Q: Which surface of the target does this nanobody cover? The target is a GIY-YIG domain-containing protein from Bacteria.
Target sequence: MNEAILYILYSPLHKAIKIGISDISGRRFASHRTKGWILIKYWHFFERDKARQVESIVLNTLRQRHGHFLDKADMPQNGYTETFDASKITRRALIRMVNKAIKES
Starting nanobody sequence: QVQLVESGGGLVQAGGSLRLSCAASRSTFSIIVMGWYRQAPGKQRELVADIFSGGFTIYADSVKGRFTIARDNAKNTAYLQMNSLKPEDTAVYYCNALFRRPSGLELWGQGTQVTVSS

Folding the sequences together gives this model.
């Protein structure tokens, strides 16, 4: 079974917020945590494809409004295209977007 | 009413060892990841080690080779073996756990003081 988590992280260093997916092995999620990204909230999915669908809906909405915030030099561990300016997108708003996308999936 | 119960801290001389334990009580949900963060006076809380349900482990660079994290899935318990302790390891160590639940649940322990004297 390809379980996954979808997570929202915040970086105090970059003043950035991001959304992402990791499988249960946790490698991608753990990489961000070693770089100081703080967990805001996560959701567990029994099927990775559902997590990807939810993430895609949320990312498409965010990218239409904001573009990504960090570049490769800021975030060599990858995931920079999934980052957004935390001063313009609150964690509460992002949580609501994820919850809405879950209901629509 | 899930709680994380921590134990094992204390005072130890540099070069010594300690073993921390963290057990999750009363959970019907399994745990995705367990681990420790630490916070020294005047510093930000930092990740020390995580262990995931599949056995993947990750360590902060400052503790690699000295600390080992392990888990007993039957007891919902994680252990942090801390060897070759240094004064800079002095901190409050907090257990952290993420549970396999649709709405997600993150818990923190109350913290365990570790003091390493020279």
């Amino acid at each position: 079974m390809n379980e996954a988590i979808l997570y929202i992280l915040y970086s105090p260093l970059h003043k950035a917020i991001k959304i992402g997916i990791s499988d249960i092995s946790g490698r991608r999620f753990a990489s961000h945590r070693t770089k100081g990204w703080i967990l805001i909230k996560y959701w567990h999915f029994f099927e990775r494809d559902k997590a990807r669908q939810v993430e895609s809906i949320v990312l498409n909405t965010l990218r239409q409004r904001h573009g990504h915030f960090l570049d490769k030099a800021d975030m060599p561990q990858n995931g920079y295209t999934e980052t957004f300016d935390a001063s313009k997108i609150t964690r509460r708003a992002l949580i609501r977007m994820v919850n809405k996308a879950i209901k629509e999936s | 009413q899930v709680q994380l119960v921590e134990s094992g801290g204390g005072l130890v001389q540099a070069g010594g060892s300690l073993r921390l334990s963290c057990a999750a009580s009363r959970s019907t949900f399994s745990i995705i990841v367990m681990g420790w963060y630490r916070q020294a006076p005047g510093k930000q809380r930092e990740l020390v080690a995580d262990i995931f349900s599949g056995g993947f482990t990750i360590y902060a660079d400052s503790v690699k080779g000295r600390f080992t994290i392990a888990r007993d899935n039957a007891k919902n318990t994680a252990y942090l073996q801390m060897n070759s302790l240094k004064p800079e390891d002095t901190a409050v160590y907090y257990c952290n756990a993420l549970f396999r639940r649709p709405s997600g649940l993150e818990l923190w322990g109350q913290g365990t003081q570790v003091t390493v004297s020279s």

A: It covers a patch made of three neighbouring pieces of the target: a strand running from Leu39 to His44, a helix from Arg27 to Thr34, and the loop at Ile24 to Gly26, with Glu3 and Ile5 at the edge. The patch is partly greasy and partly basic. In the starting model, the binder's Asp50 forms a salt bridge with target Arg33, its Phe52 and Phe56 cover the loop and the start of the helix, and its third CDR lies along the strand. Residues are counted straight along each chain. Everything said here about binding comes from a structure prediction model; none of it was measured in a laboratory.

Q: The first candidate carries Val33Glu/Asp50Tyr/Phe99Leu, one mutation in each CDR. How does its affinity compare with the starting design's?

A: Much lower, by prediction, so the starting design stays the working design. Before the change, Val33 lies loosely against target Arg33, Asp50 forms a salt bridge with that same arginine, and Phe99 makes a backbone H-bond to target Tyr42. Afterwards the model finds no dependable way to dock the binder. Losing the acid at 50 is a plausible cause, since tyrosine cannot pair with Arg33 by charge, but the three changes are not separated.

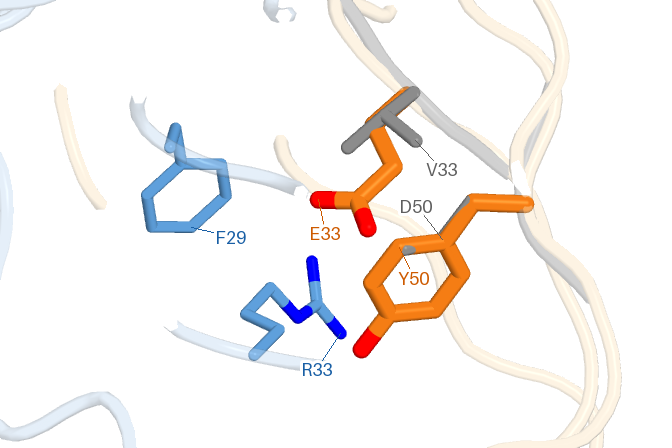
Val33Glu and Asp50Tyr near target Phe29 and Arg33, with the old side chains gray, the new ones orange and the target's residues blue. Only one of the repeated predictions is pictured each time, with dashes for its possible hydrogen bonds; a bond that most other predictions lack is treated as absent in the text.

Q: Next is Asp50Asn/Ser103Thr/Glu106Ser, again on the starting design. Does it make the binder better or worse?

A: Much worse, the model predicts, and it is not carried forward. Asp50 again gives up its salt bridge with target Arg33. In the third CDR, Ser103 only grazes target Lys41 and Tyr42, and Glu106 only grazes Leu39. The variant's docking is too uncertain to read new contacts. Asparagine is close to aspartate in size but uncharged, so lost charge may matter here, though the other two mutations could share the blame.

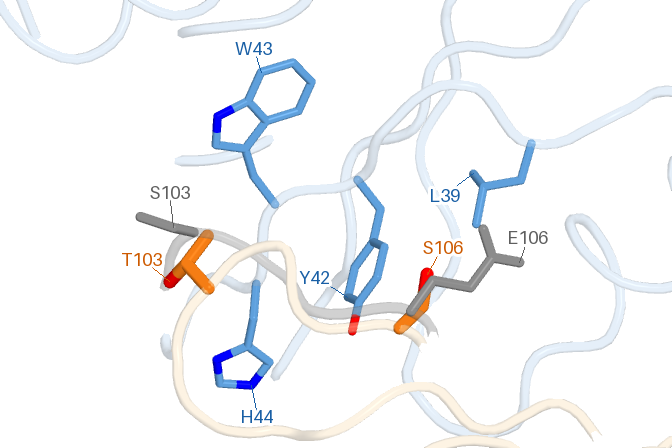
Ser103Thr and Glu106Ser near target Leu39, Tyr42, Trp43 and His44.

Q: How would binding shift with Asp50Gly/Leu98Ile/Leu105His?

A: It would probably weaken a great deal, so the working design is unchanged. This candidate disturbs the Asp50 salt bridge, the packing of Leu98 on target Phe29, Leu39 and Tyr42, and the residue whose backbone H-bonds to Tyr42, Leu105. No trustworthy pose comes back. Glycine has no side chain to answer Arg33, which may contribute, but the mutations arrive together.

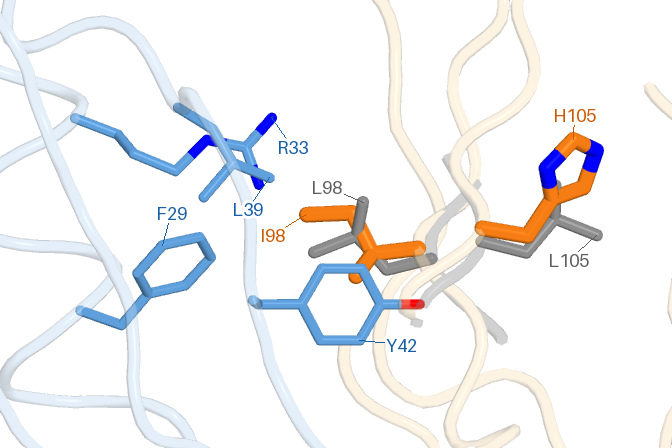
Leu98Ile and Leu105His near target Phe29, Arg33, Leu39 and Tyr42.

Q: Now a single mutation late in the third CDR, Glu106Gln. How does the affinity compare?

A: Far lower than the working design's, according to the prediction, and the mutation is dropped. Glu106 makes only light contact with target Leu39, and the model cannot place the glutamine variant with confidence. The swap removes a negative charge at nearly constant size, so charge may matter here, but the listed contacts do not explain so large a drop.

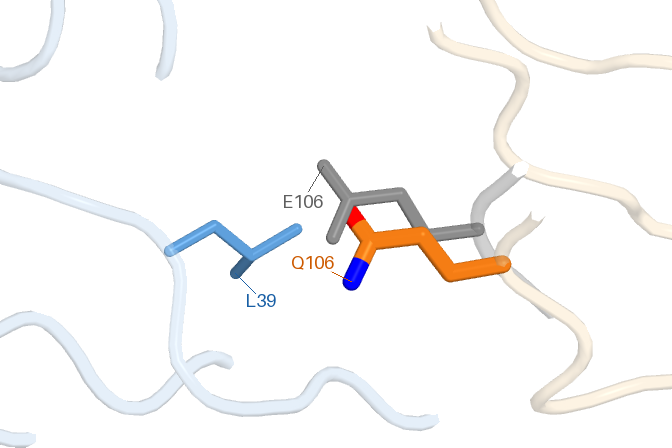
Glu106Gln near target Leu39.

Q: Phe52Pro alone, in the second CDR: better or worse?

A: Better, by prediction, so proline at 52 enters the working design. The contacts do not explain why. Phe52 packs on target Ser25, Gly26, Phe29 and Ala30, while Pro52 keeps only Ser25. The binder's Phe56 also lets go of Ser25 and Gly26, and its Ile58 of Thr34. The one gain is that Arg100 now packs on Glu3.

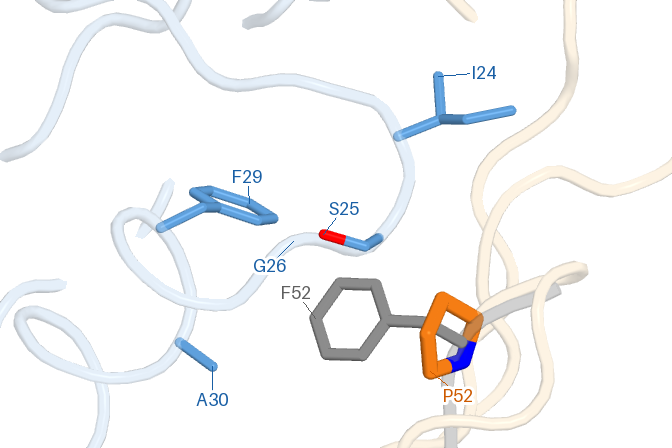
Phe52Pro near target Ile24, Ser25, Gly26, Phe29 and Ala30.

Q: With Pro52 in place, what does Ile32Ala/Ser53Leu/Ser103Pro do to binding?

A: It would likely weaken it severely, and the working design stands. Ile32, in the first CDR, packs on target Ile24 and His44; Ser53 sits lightly near Ile24; Ser103 makes a backbone H-bond to Lys41. None of these can be traced in the variant, whose pose is unreliable. Alanine is smaller than isoleucine and would cover less greasy surface, one possible reason among three mutations.

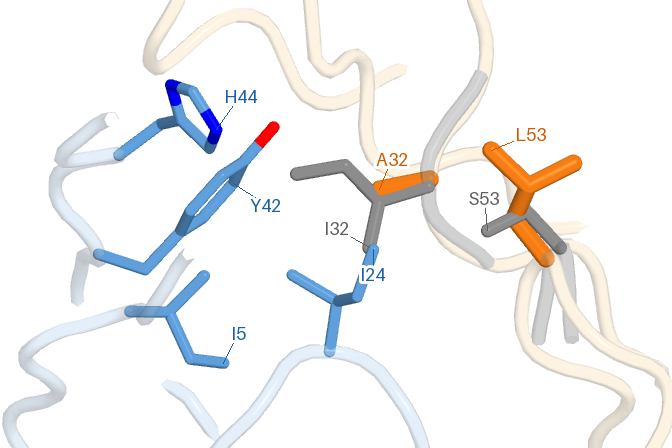
Ile32Ala and Ser53Leu near target Ile5, Ile24, Tyr42 and His44.

Q: The next candidate is Val33Leu/Pro52Phe/Ser103Asp, which puts phenylalanine back at 52. How does its affinity compare?

A: Higher, the model predicts, and all three mutations are carried forward. Leu33 now packs on target Phe29, where Val33 had no steady contact. Phe52 regains Ser25, Gly26, Phe29 and Ala30. Asp103 keeps the backbone H-bond to Lys41 and adds a salt bridge with it. Elsewhere, Phe56 regains Gly26, Ile58 regains Thr34 and Asn96 H-bonds to Arg33, while Ile32 loses His44. An acid suits a lysine, but no single mutation can claim the gain.

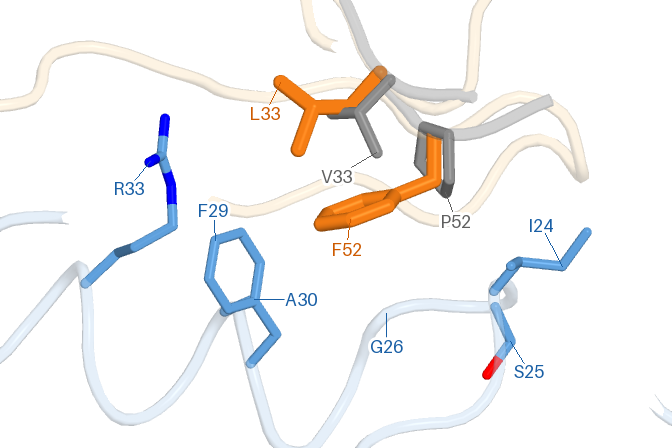
Pro52Phe and Val33Leu near target Ile24, Ser25, Gly26, Phe29, Ala30 and Arg33.

Q: On that design, does Phe52His/Arg101His/Pro102Phe help or hurt?

A: Neither, by prediction, so the working design is kept. His52 still packs on target Ser25 and Gly26 but loses Phe29 and Ala30. His101 gains a backbone-to-backbone H-bond with His44, while Phe102 gives up the one Pro102 had there. Tyr37 and Asn96 also lose contacts with Arg33, and Phe56 loses Gly26. Gains and losses may offset, though the lost contacts look more numerous than a level result suggests.

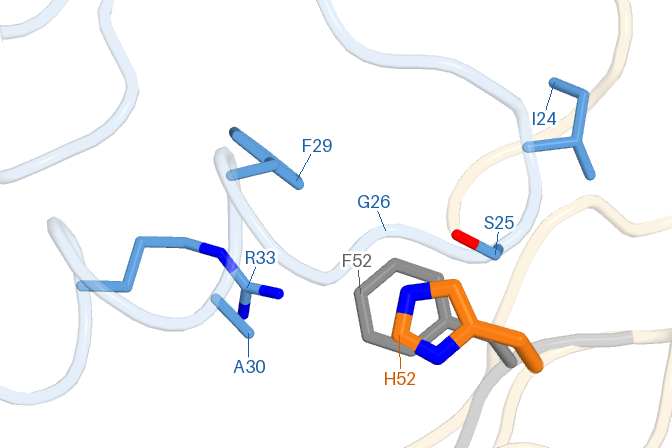
Phe52His near target Ile24, Ser25, Gly26, Phe29, Ala30 and Arg33.

Q: How would binding shift with Ser53Gln alone?

A: It would probably not shift, and the mutation is not kept. Ser53 only brushes target Ile24, and Gln53 has no steady contact at all. The binder's Leu33 also stops packing on Phe29. Position 53 seems to sit at the margin of the interface, so a longer polar side chain has little to gain or spoil.

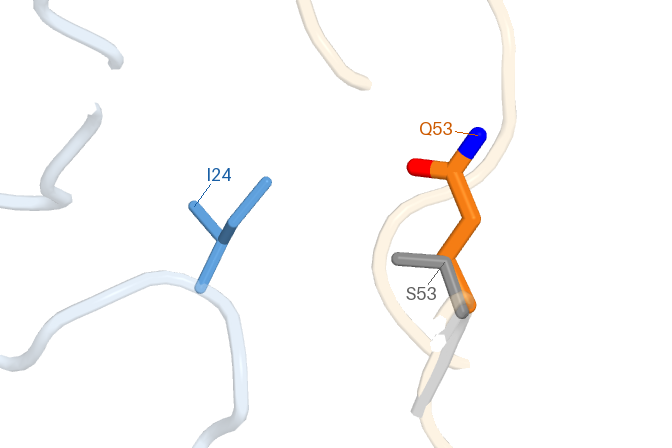
Ser53Gln near target Ile24.

Q: And Ile32Leu alone, in the first CDR?

A: Its predicted affinity is comparable to the working design's, which stays as it is. Ile32 lies loosely among target Ile5, Ile24, Tyr42 and His44; Leu32 packs more firmly on Ile24 and His44. The two side chains are alike in size and greasiness, which fits a result that hardly moves.

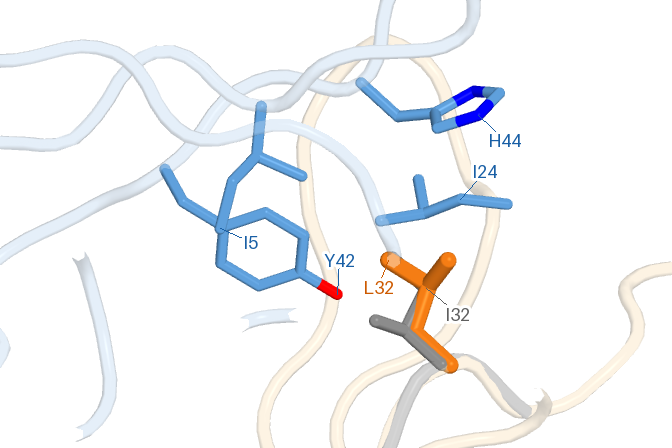
Ile32Leu near target Ile5, Ile24, Tyr42 and His44.

Q: What about Ile32Ser/Phe52Pro/Phe56Pro: better or worse?

A: Much worse, in the model's estimate, so it is set aside. Ser32 keeps only a light touch on target Ile24, Pro52 retains only Ser25, and Pro56 holds Arg27 but not Gly26. The binder's Asp50 loses its salt bridge with Arg33, and although Glu106 forms one there instead, Leu47 and Ile58 lose packing on the helix. Replacing two aromatic rings and a greasy side chain probably strips away too much cover, with no way to rank the three.

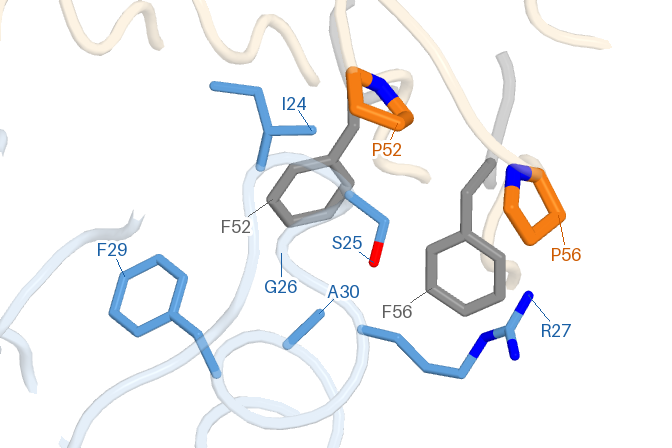
Phe52Pro and Phe56Pro near target Ile24, Ser25, Gly26, Arg27, Phe29 and Ala30.

Q: Phe56Asp puts an acid close to target Arg27. How would binding shift?

A: It would likely weaken, plainly though not drastically, and phenylalanine stays. Asp56 does form a salt bridge with Arg27, but the packing of Phe56 on Gly26 and Arg27 is gone, and the binder's Ile58 loses Thr34. The new charge pair apparently does not repay the loss of a large aromatic side chain.

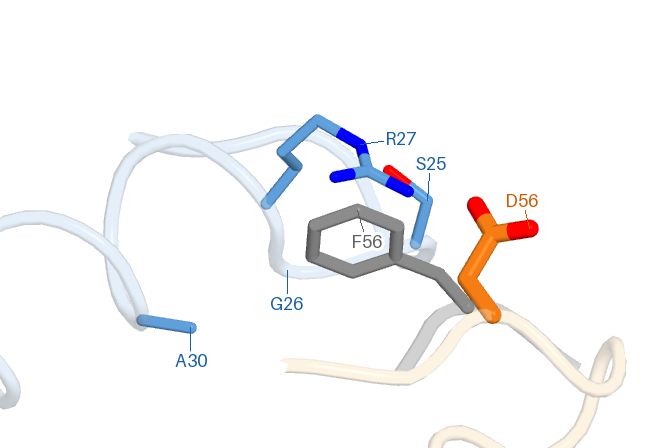
Phe56Asp near target Ser25, Gly26, Arg27 and Ala30.

Q: Next, Ile58Asn/Tyr59Ile/Leu98Pro. How does the affinity compare?

A: Far lower, by prediction, leaving the working design in place. Ile58 packs on target Ala30 and Thr34, Tyr59 just reaches Thr34, and Leu98 packs on Phe29, Leu39 and Tyr42. The variant has no pose worth trusting. Asparagine puts a polar group where a greasy one was packed, which may hurt, but the effects cannot be told apart.

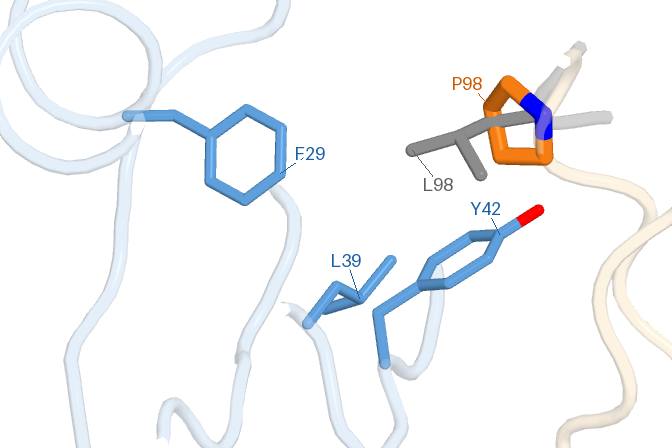
Leu98Pro near target Phe29, Leu39 and Tyr42.

Q: Does Tyr59His/Asn96Glu/Arg101Lys make the binder better or worse?

A: Better, the model predicts, and the trio joins the working design. Glu96 replaces an H-bond to target Arg33 with a salt bridge. His59 loses the light contact with Thr34, Lys101 stays loosely near His44, and Asp103 drops its salt bridge with Lys41 while keeping the backbone H-bond. A second acid facing Arg33, beside Asp50, is the likeliest help, though it was not tested alone.

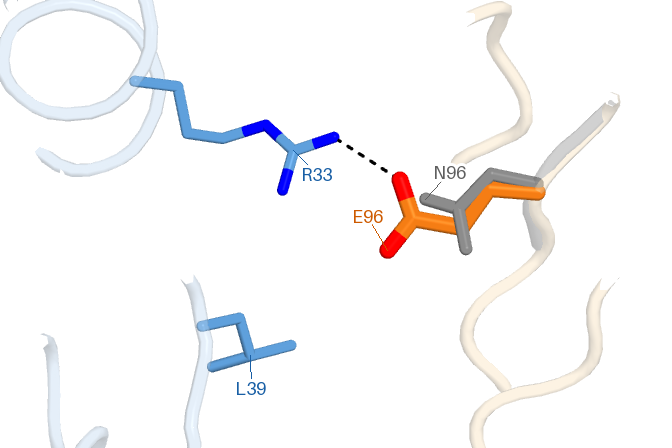
Asn96Glu near target Arg33 and Leu39.

Q: How would binding shift with Gly104Leu alone?

A: It would probably weaken greatly, so glycine remains. Gly104 rests lightly against target Lys41, Tyr42 and Trp43. Leu104 packs on Tyr42, and Ile32 packs on His44, yet the backbone H-bonds from Pro102 to His44, Asp103 to Lys41 and Leu105 to Tyr42 all vanish. The bulkier side chain probably pushes the loop off the strand.

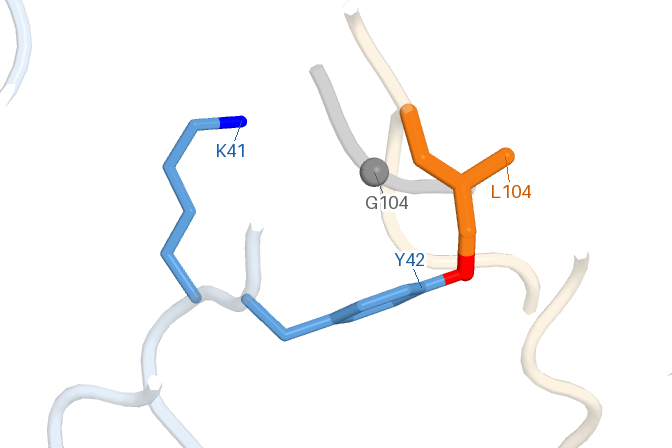
Gly104Leu near target Lys41 and Tyr42.

Q: And Ile32Met/Ile58Val/Pro102Lys?

A: Predicted affinity is roughly unchanged, and the working design stays. Met32 trades target Ile24 for Ile5 and Tyr42, Val58 still packs on Ala30 and Thr34, and Lys102 keeps the backbone-to-backbone H-bond with His44. The greasy positions stay greasy, which may be why little changes.

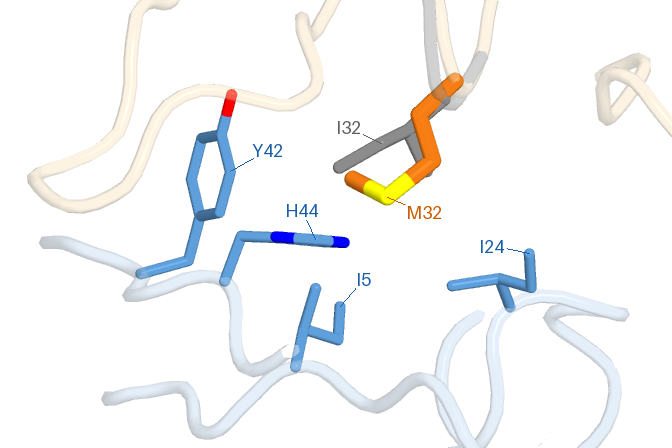
Ile32Met near target Ile5, Ile24, Tyr42 and His44.

Q: Last, Ile58Phe/Leu98Ile/Arg100Leu: better or worse?

A: Much worse, by prediction, and it is not adopted. It alters Ile58 on the helix, Leu98 on target Phe29, Leu39 and Tyr42, and Arg100, which forms a salt bridge with Glu3 and packs on His44. The docking becomes unreliable. Leucine cannot pair with Glu3 by charge, a possible factor alongside the other two mutations.

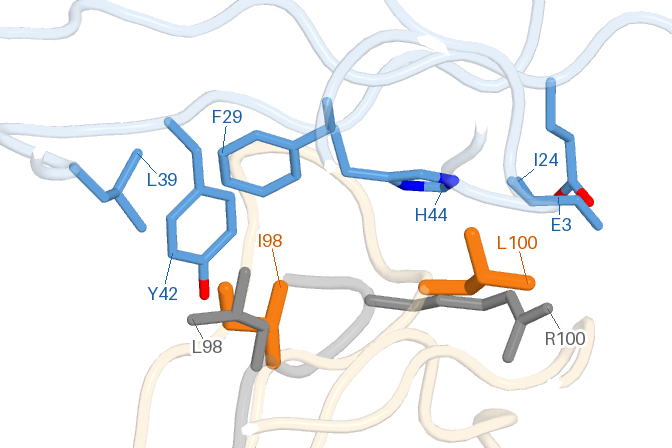
Arg100Leu and Leu98Ile near target Glu3, Ile24, Phe29, Leu39, Tyr42 and His44.

Q: So which design finishes ahead?

A: The one that took on Tyr59His/Asn96Glu/Arg101Lys. It differs from the start by those three plus Val33Leu and Ser103Asp, and is predicted to bind far better than the start.
Final nanobody sequence: QVQLVESGGGLVQAGGSLRLSCAASRSTFSIILMGWYRQAPGKQRELVADIFSGGFTIHADSVKGRFTIARDNAKNTAYLQMNSLKPEDTAVYYCEALFRKPDGLELWGQGTQVTVSS

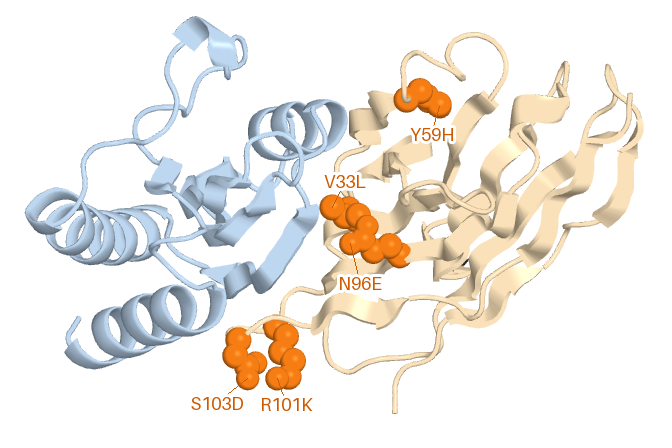
The whole final complex, with the target pale blue, the binder pale orange and the side chains that differ from the start shown as orange spheres.

Q: What does this target want from a binder?

A: The predictions favor acids facing target Arg33: Asp50 and Glu96 both pair with it, and every candidate replacing Asp50 fares much worse, though never in isolation. They favor greasy side chains at 32, 33 and 58. Leucine or methionine is tolerated at 32 and valine at 58, while alanine or serine at 32 and asparagine or phenylalanine at 58 appear only in losing combinations. Leu98 looks worth keeping too, with the same caution.

Phe56 is better left aromatic than made acidic. Position 52 depends on context: proline helps alone in the starting design, yet phenylalanine returns in a later improvement, and histidine comes out level in company. Along the strand, the predictions favor small Gly104, which lets neighbouring backbone H-bonds form, and Glu106, whose importance the contacts leave unexplained. Asp103 arrives with an improvement, but its salt bridge to Lys41 does not last. What to avoid, then, is bulk at 104, lost charge at 50 or 106, and trading greasy cover for a lone charge at 56.